# Side-chain changes in a minibinder against a shikimate dehydrogenase domain protein

The binder covers a surface of strands and an adjoining helix on its target, a shikimate dehydrogenase substrate binding N-terminal domain-containing protein. The first strand of the 63-residue binder pairs with target strands on both sides. All structures and binding effects described here are computed, not measured.

Target sequence: MMNTAFRYYQLNKIYKSFSVDSIEQAVAAVKTLNIKGFAITMPYKKQVLDFVDEIDSSASIGAANTVLNNGGALKAYNTDFMAACKYLSELACKEKPLYILGDGGYSTAVQAAAVELGLACNVVNRDNWDSIEQIEDSVIYNCTPVENIEQNIASSNVFIDCLVTTATGKQLATLQASYQFDLYTGLKFPLRK

Starting binder sequence: MRISFAFDADDDQRFYYYPKKGRLDVIIGDRLYTIPLDGSSAEITLGPADDLEIDPDATELTR

Predicted starting complex, target first:
Amino acid sequence: MMNTAFRYYQLNKIYKSFSVDSIEQAVAAVKTLNIKGFAITMPYKKQVLDFVDEIDSSASIGAANTVLNNGGALKAYNTDFMAACKYLSELACKEKPLYILGDGGYSTAVQAAAVELGLACNVVNRDNWDSIEQIEDSVIYNCTPVENIEQNIASSNVFIDCLVTTATGKQLATLQASYQFDLYTGLKFPLRK
Amino acid sequence: MRISFAFDADDDQRFYYYPKKGRLDVIIGDRLYTIPLDGSSAEITLGPADDLEIDPDATELTR
């Protein structure tokens, strides 16, 4: 997705994931090679904030997934927050109650997006997971790796799933990647037809 | 942890990743950067590109 977008603009860039066992080592690589930026996965989305010089308002929620390097000055961003804000702002059913499944880093971004938009939300975690079967006429937003939730909920609900194997998960992944591309390049993410 | 880097990959730059060793080797011109990713106290080292020893665990990154 990211590399295809680089090729669309004929940019001499590569986007590649590595197993990195220390945030300090990632920062050293970025500064030594003047790497433009990086994305980081769980569980380190909160911890990365201790290693940057600036925190964008999108990451002031206490978690970041993206860091930019501007001449050795590191700035943290949360493109999952940006994507969640965009996605939730465009929902036709914002008046329905919102239930957010999970309490991890991605859920934190979605909860903060709901607050930004003035949407009250209810968090469901391991302590009250069985309550999902009783939810009706609501928006249910899965922020967990748990599969097959949609089959076990009332059909009156609107289901949003973060899993990239789902239609909504692919849309959310594309949205967050589009914000990362803009951060890395200053260019508009090319939509694939 | 997984970290995705957005590298500049100009024609004079080559990248070799060693996932089992937790190391990234980067050639820029005639210089070799050896970058530890393994959580150790090892530091990035710089040497001549001729010091590169590609082994079967390496994955070359292509643009």

Each change is made in the binder, and each mutant is built on the best design so far.

## 1. p.Ala9Val

Set against the starting design, p.Ala9Val shows indistinguishable predicted binding. In the loop after the first strand, valine keeps alanine's backbone hydrogen bond to target Asn12 and its packing on target Ile14. The extra methyl groups find no new partner, and the change is not kept.

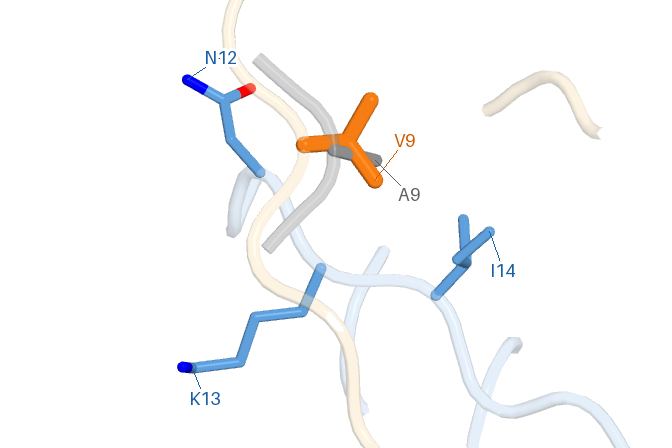
Binder p.Ala9Val beside target Asn12, Lys13 and Ile14, with the old side chain gray, the new one orange and target residues blue. Dashes in these pictures mark polar contacts in a single prediction; the text counts only contacts that most of the models share.

## 2. p.Ile3Val

p.Ile3Val leaves an equally good binder in the model. This first-strand residue still pairs with the backbone of target Phe18 and packs on target Val20, Phe38 and Ile40, now also touching Ala26. The hydrophobic cluster seems to accept either branched side chain, and isoleucine stays.

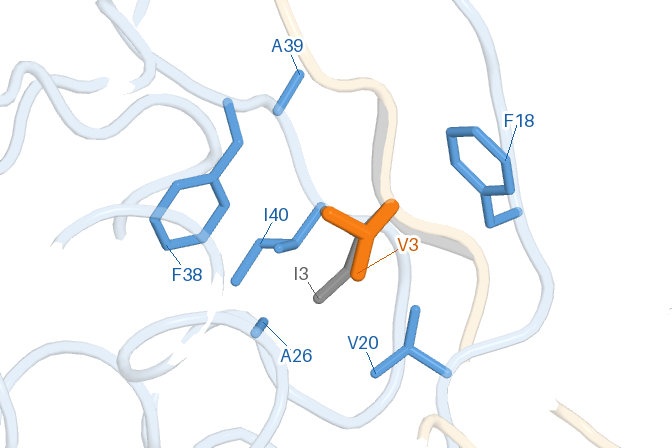
Binder p.Ile3Val among target Phe18, Val20, Ala26, Phe38 and Ile40.

## 3. p.Pro36Leu

Judged against the starting design, p.Pro36Leu greatly diminishes predicted binding and is discarded. Pro36, in the fourth strand, only grazes target Gln25, and the mutant cannot be placed reliably on the target. Proline's ring may shape the backbone leading into the following interface loop, but the contacts do not establish this.

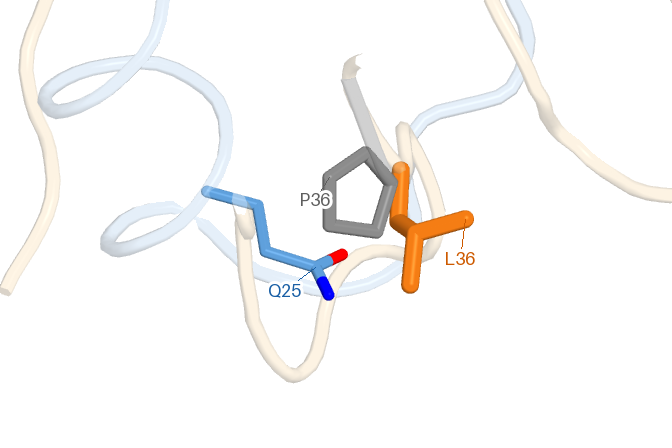
Binder p.Pro36Leu near target Gln25, overlaid on the earlier design's pose.

## 4. p.Ala6Arg

With p.Ala6Arg, the binder's modelled hold is looser. First-strand Ala6 packs on target Tyr15 and Tyr184. Arginine keeps these contacts, reaches target Phe6 and Lys36, and hydrogen-bonds to the target Tyr184 backbone. However, it brings a positive charge close to target Lys13, and repulsion plausibly outweighs the gains. Alanine stays.

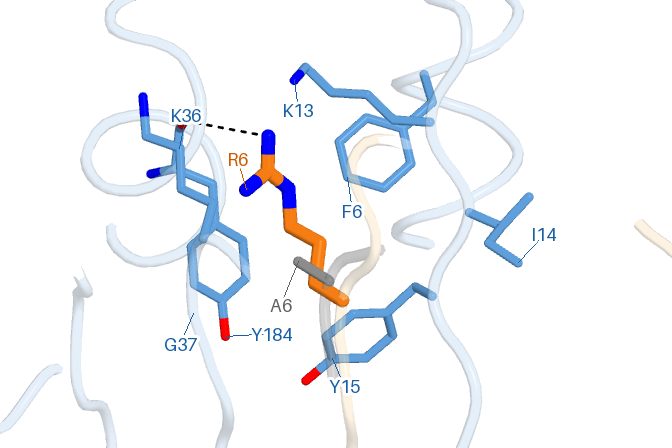
Binder p.Ala6Arg among target Phe6, Lys13, Tyr15, Lys36 and Tyr184.

## 5. p.Ile3Val and p.Gly22Arg

Together, p.Ile3Val and p.Gly22Arg do essentially nothing to predicted binding. Val3 again touches target Ala26, though it loses Ile40. In the third strand, Arg22 packs on target Ser19 and forms a salt bridge with target Asp21, where glycine had no steady contact. The cost of shedding water and ordering a flexible side chain may offset that bridge. Neither change is kept.

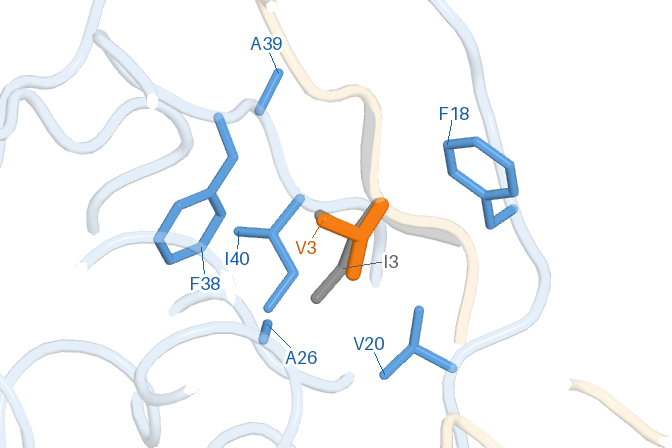
Binder p.Ile3Val among target Val20, Ala26, Phe38 and Ile40.

## 6. p.Ala42Gln

The p.Ala42Gln mutant's predicted binding is inferior to that of the starting design. Loop residue Ala42 scarcely meets target Gln25, whereas glutamine packs on target Glu24. Hydrogen bonds to target Gln25 rearrange: binder Asp38 and Ser40 each lose one, while Pro36 and Ser41 each gain one. The larger side chain may unsettle this loop, and it is dropped.

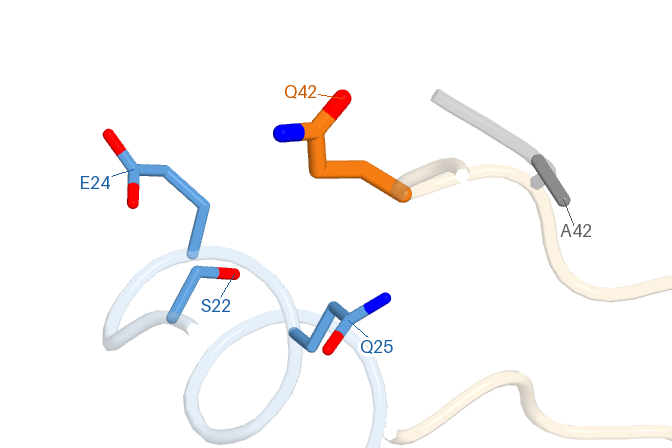
Binder p.Ala42Gln near target Ser22, Glu24 and Gln25, with the old binder overlaid on the new pose.

## 7. p.Asp11Pro

p.Asp11Pro yields a binder predicted to be just as good. Neither residue makes steady contact with the target from this loop, which probably explains why removing a charge and stiffening the backbone matter little. Aspartate stays.

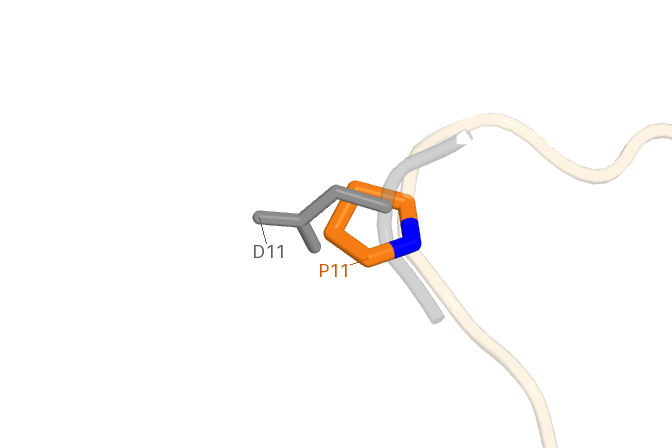
Binder p.Asp11Pro, with no target residue close enough to be drawn.

## 8. p.Met1Ser

Compared with the starting design, p.Met1Ser confers no change in computed binding. At the tip of the first strand, serine gives up methionine's packing on target Val20, Asp21, Ser22, Ile23 and Ile40. It retains contact with target Tyr44 and backbone pairing with Val20, and adds a hydrogen bond to the target Met42 backbone. That bond may compensate, but the change is not kept.

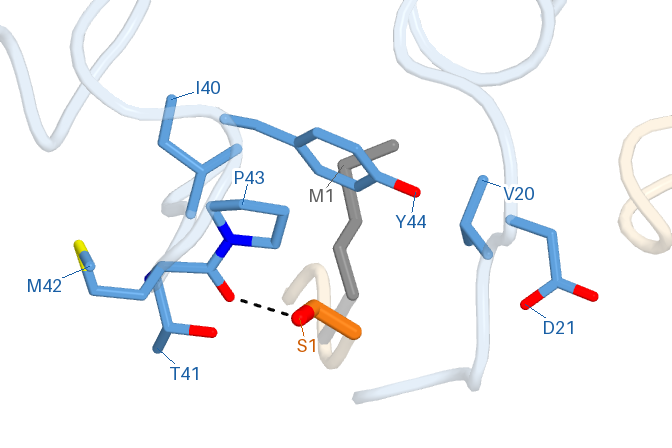
Binder p.Met1Ser near target Val20, Ile40, Met42 and Tyr44.

## 9. p.Ala6Val and p.Thr62Val

With p.Ala6Val and p.Thr62Val, the modelled hold is neither tighter nor looser. Val6 extends alanine's packing to target Phe6, Lys13 and Lys36 and adds a backbone bond to Lys36. Near the binder's C-terminus, Thr62 only brushes target Ile14, while Val62 makes a backbone hydrogen bond to target Lys16. Tolerance of neutral valine at position 6 is consistent with charge being arginine's problem. Neither change is kept.

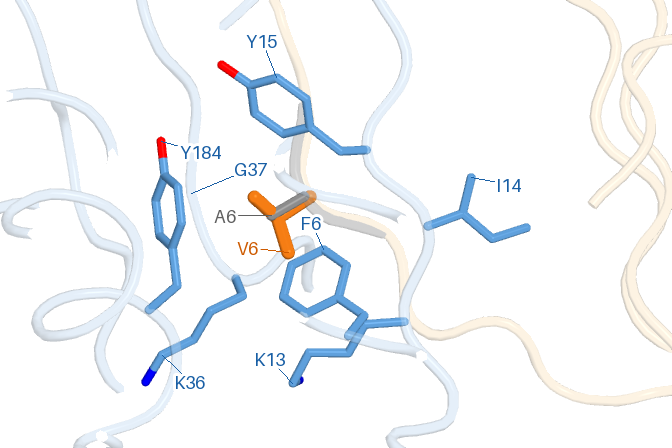
Binder p.Ala6Val among target Phe6, Lys13, Tyr15, Lys36 and Tyr184.

## 10. p.Gln13Arg and p.Asp38Ser

The pair p.Gln13Arg and p.Asp38Ser improves predicted binding. Second-strand Gln13 has no steady contact, but arginine reaches the backbone of target Leu33, where a carbonyl is a natural partner for it. Ser38 loses aspartate's side-chain bond to target Gln25 and keeps the backbone one. It also removes a negative charge from the loop beside target Asp21, to which binder Gly39 now hydrogen-bonds. Either change could be responsible, and both enter the best design so far.

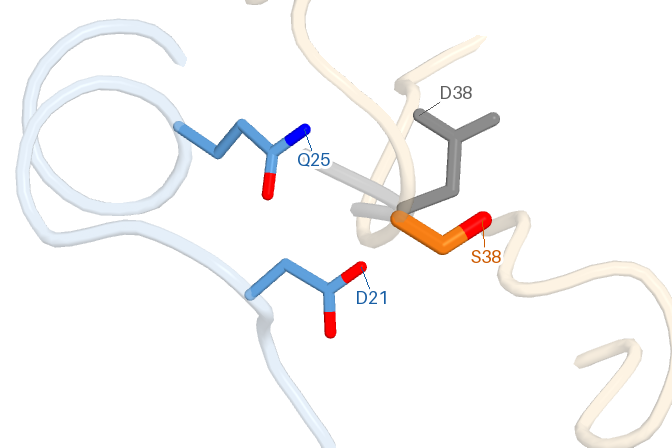
Binder p.Asp38Ser near target Asp21 and Gln25.

## 11. p.Thr62Val

The p.Thr62Val mutant is indistinguishable in predicted binding from the best design so far. Both residues only skim target Ile14, so exchanging a hydroxyl for a methyl group has little to act on. The backbone bond to target Lys16 seen in mutant 9 does not recur, and threonine stays.

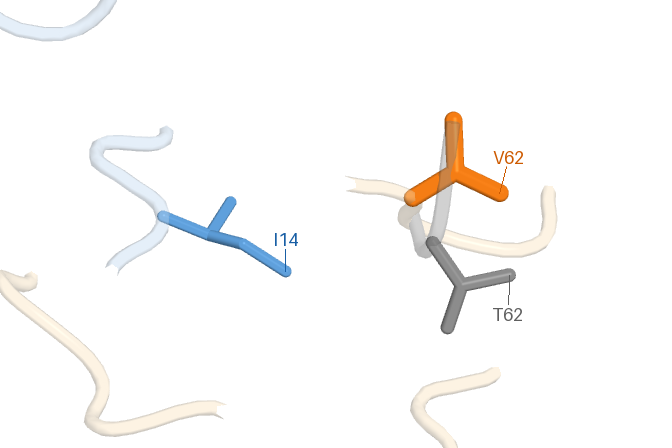
Binder p.Thr62Val near target Ile14.

## 12. p.Tyr33Lys

p.Tyr33Lys leaves a weaker binder in the model. Fourth-strand Tyr33 packs on Thr32 and Leu33 of the target helix. Lysine replaces that packing with hydrogen bonds to the side chain and backbone of target Thr32. These are apparently poor substitutes for a broad ring covering nonpolar surface, and tyrosine stays.

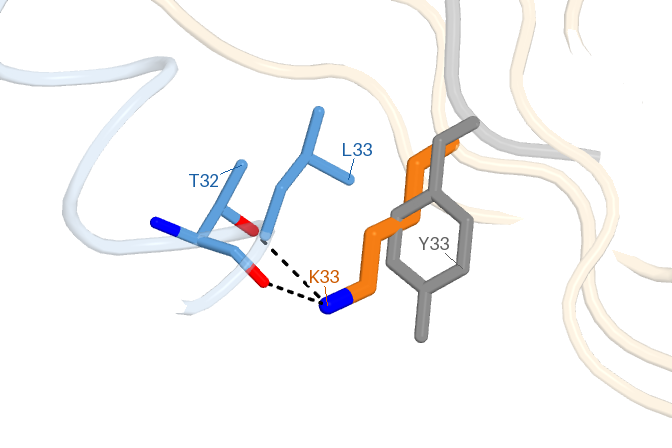
Binder p.Tyr33Lys beside target Thr32 and Leu33.

## 13. p.Met1Val and p.Leu61Val

Relative to the best design so far, p.Met1Val and p.Leu61Val diminish predicted binding. Val1 keeps target Val20 and Tyr44 but loses Ser22, Ile23 and Ile40. Loop residue Val61, though shorter than leucine, still packs on target Lys16 and Phe18. Serine at position 1 shed similar packing without penalty, but gained a hydrogen bond that valine's side chain cannot make. The loss cannot be assigned to either change, and both are dropped.

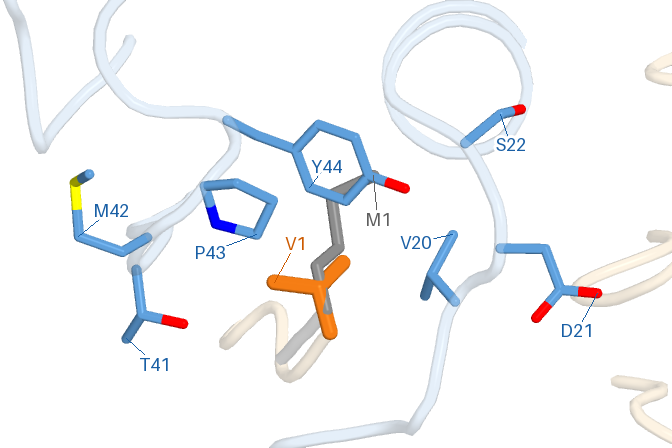
Binder p.Met1Val near target Val20, Ser22 and Tyr44.

## 14. p.Phe7Leu

With p.Phe7Leu, the binder's modelled hold is tighter. First-strand Phe7 pairs with the backbone of target Ile14 and packs on target Phe18 and Ile35. Leucine preserves all of this and also packs on Ile14. Phenylalanine makes that contact in mutants 1 and 7 without benefit, so the gain may instead reflect a better fit of the smaller, flexible side chain. Leu7 joins the best design so far.

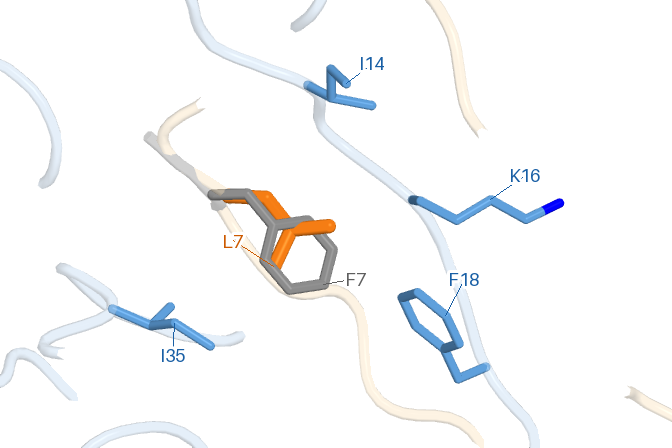
Binder p.Phe7Leu among target Ile14, Lys16, Phe18 and Ile35.

## 15. p.Ile3Val

On the updated design, p.Ile3Val does essentially nothing to predicted binding. Both side chains pack on target Val20, Ala26, Phe38 and Ile40, with backbone pairing to Phe18 intact. Isoleucine's extra carbon again appears dispensable, and the change is not kept.

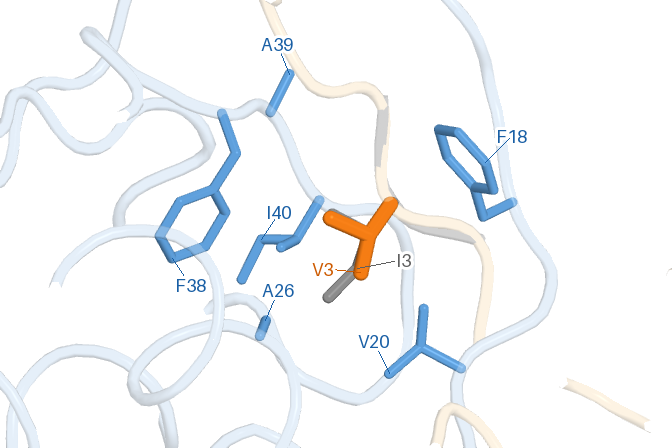
Binder p.Ile3Val among target Phe18, Val20, Ala26, Phe38 and Ile40.

## 16. p.Ala9Leu

Set against the best design so far, p.Ala9Leu shows superior predicted binding and is kept. Ala9 here touches only target Asn12. Leucine adds a further hydrogen bond to Asn12 through its own backbone and packs on target Ile14. Valine also reaches Ile14, without benefit, so leucine's greater length may cover it better, although the two mutants have different backgrounds.

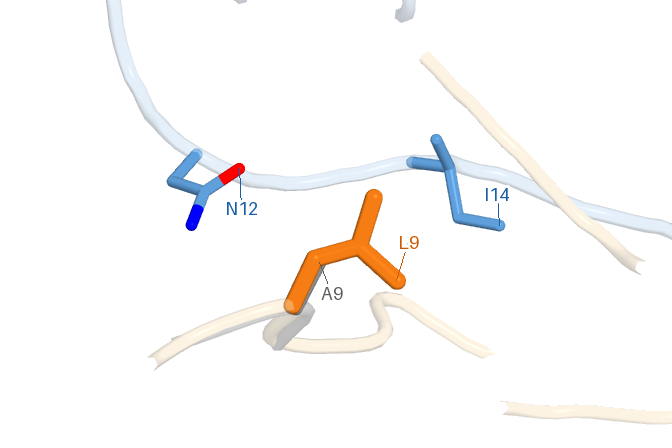
Binder p.Ala9Leu beside target Asn12 and Ile14.

## What the target wants from a binder

The best design overall carries p.Phe7Leu, p.Ala9Leu, p.Gln13Arg and p.Asp38Ser. It has a confidently modelled interface and is predicted to bind far better than the starting design.

Final binder sequence: MRISFALDLDDDRRFYYYPKKGRLDVIIGDRLYTIPLSGSSAEITLGPADDLEIDPDATELTR

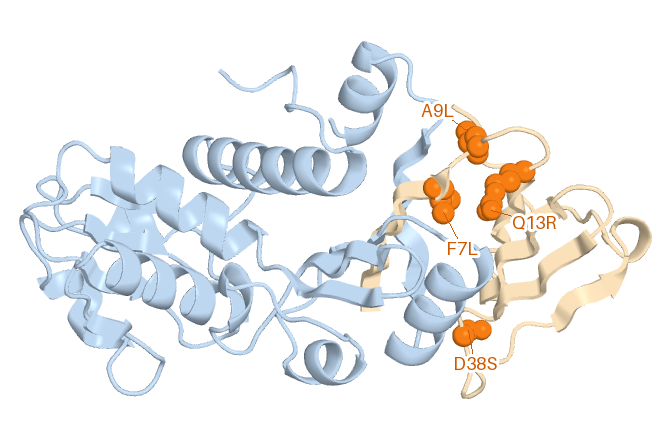
The final complex, with the target pale blue, the binder pale orange and side chains that differ from the start as orange spheres.

The predictions favor a first strand that pairs with target backbone on both sides and fills the hydrophobic surface between them. Binder position 3 accepts isoleucine or valine, Phe5 packs among target Phe18, Val30, Ile35 and Phe38, and leucine is preferred at positions 7 and 9, beside target Ile14. Along the target helix, the models favor tyrosine at binder position 33, Arg13 together with Ser38, and a loop whose backbone hydrogen-bonds to target Asp21 and Gln25.

They disfavor arginine at binder position 6 near target Lys13, lysine at 33, glutamine at 42, valines at 1 and 61 together and, most strongly, leucine in place of Pro36. The changes tried at positions 11 and 62, which have little or no target contact, offer no predicted gain.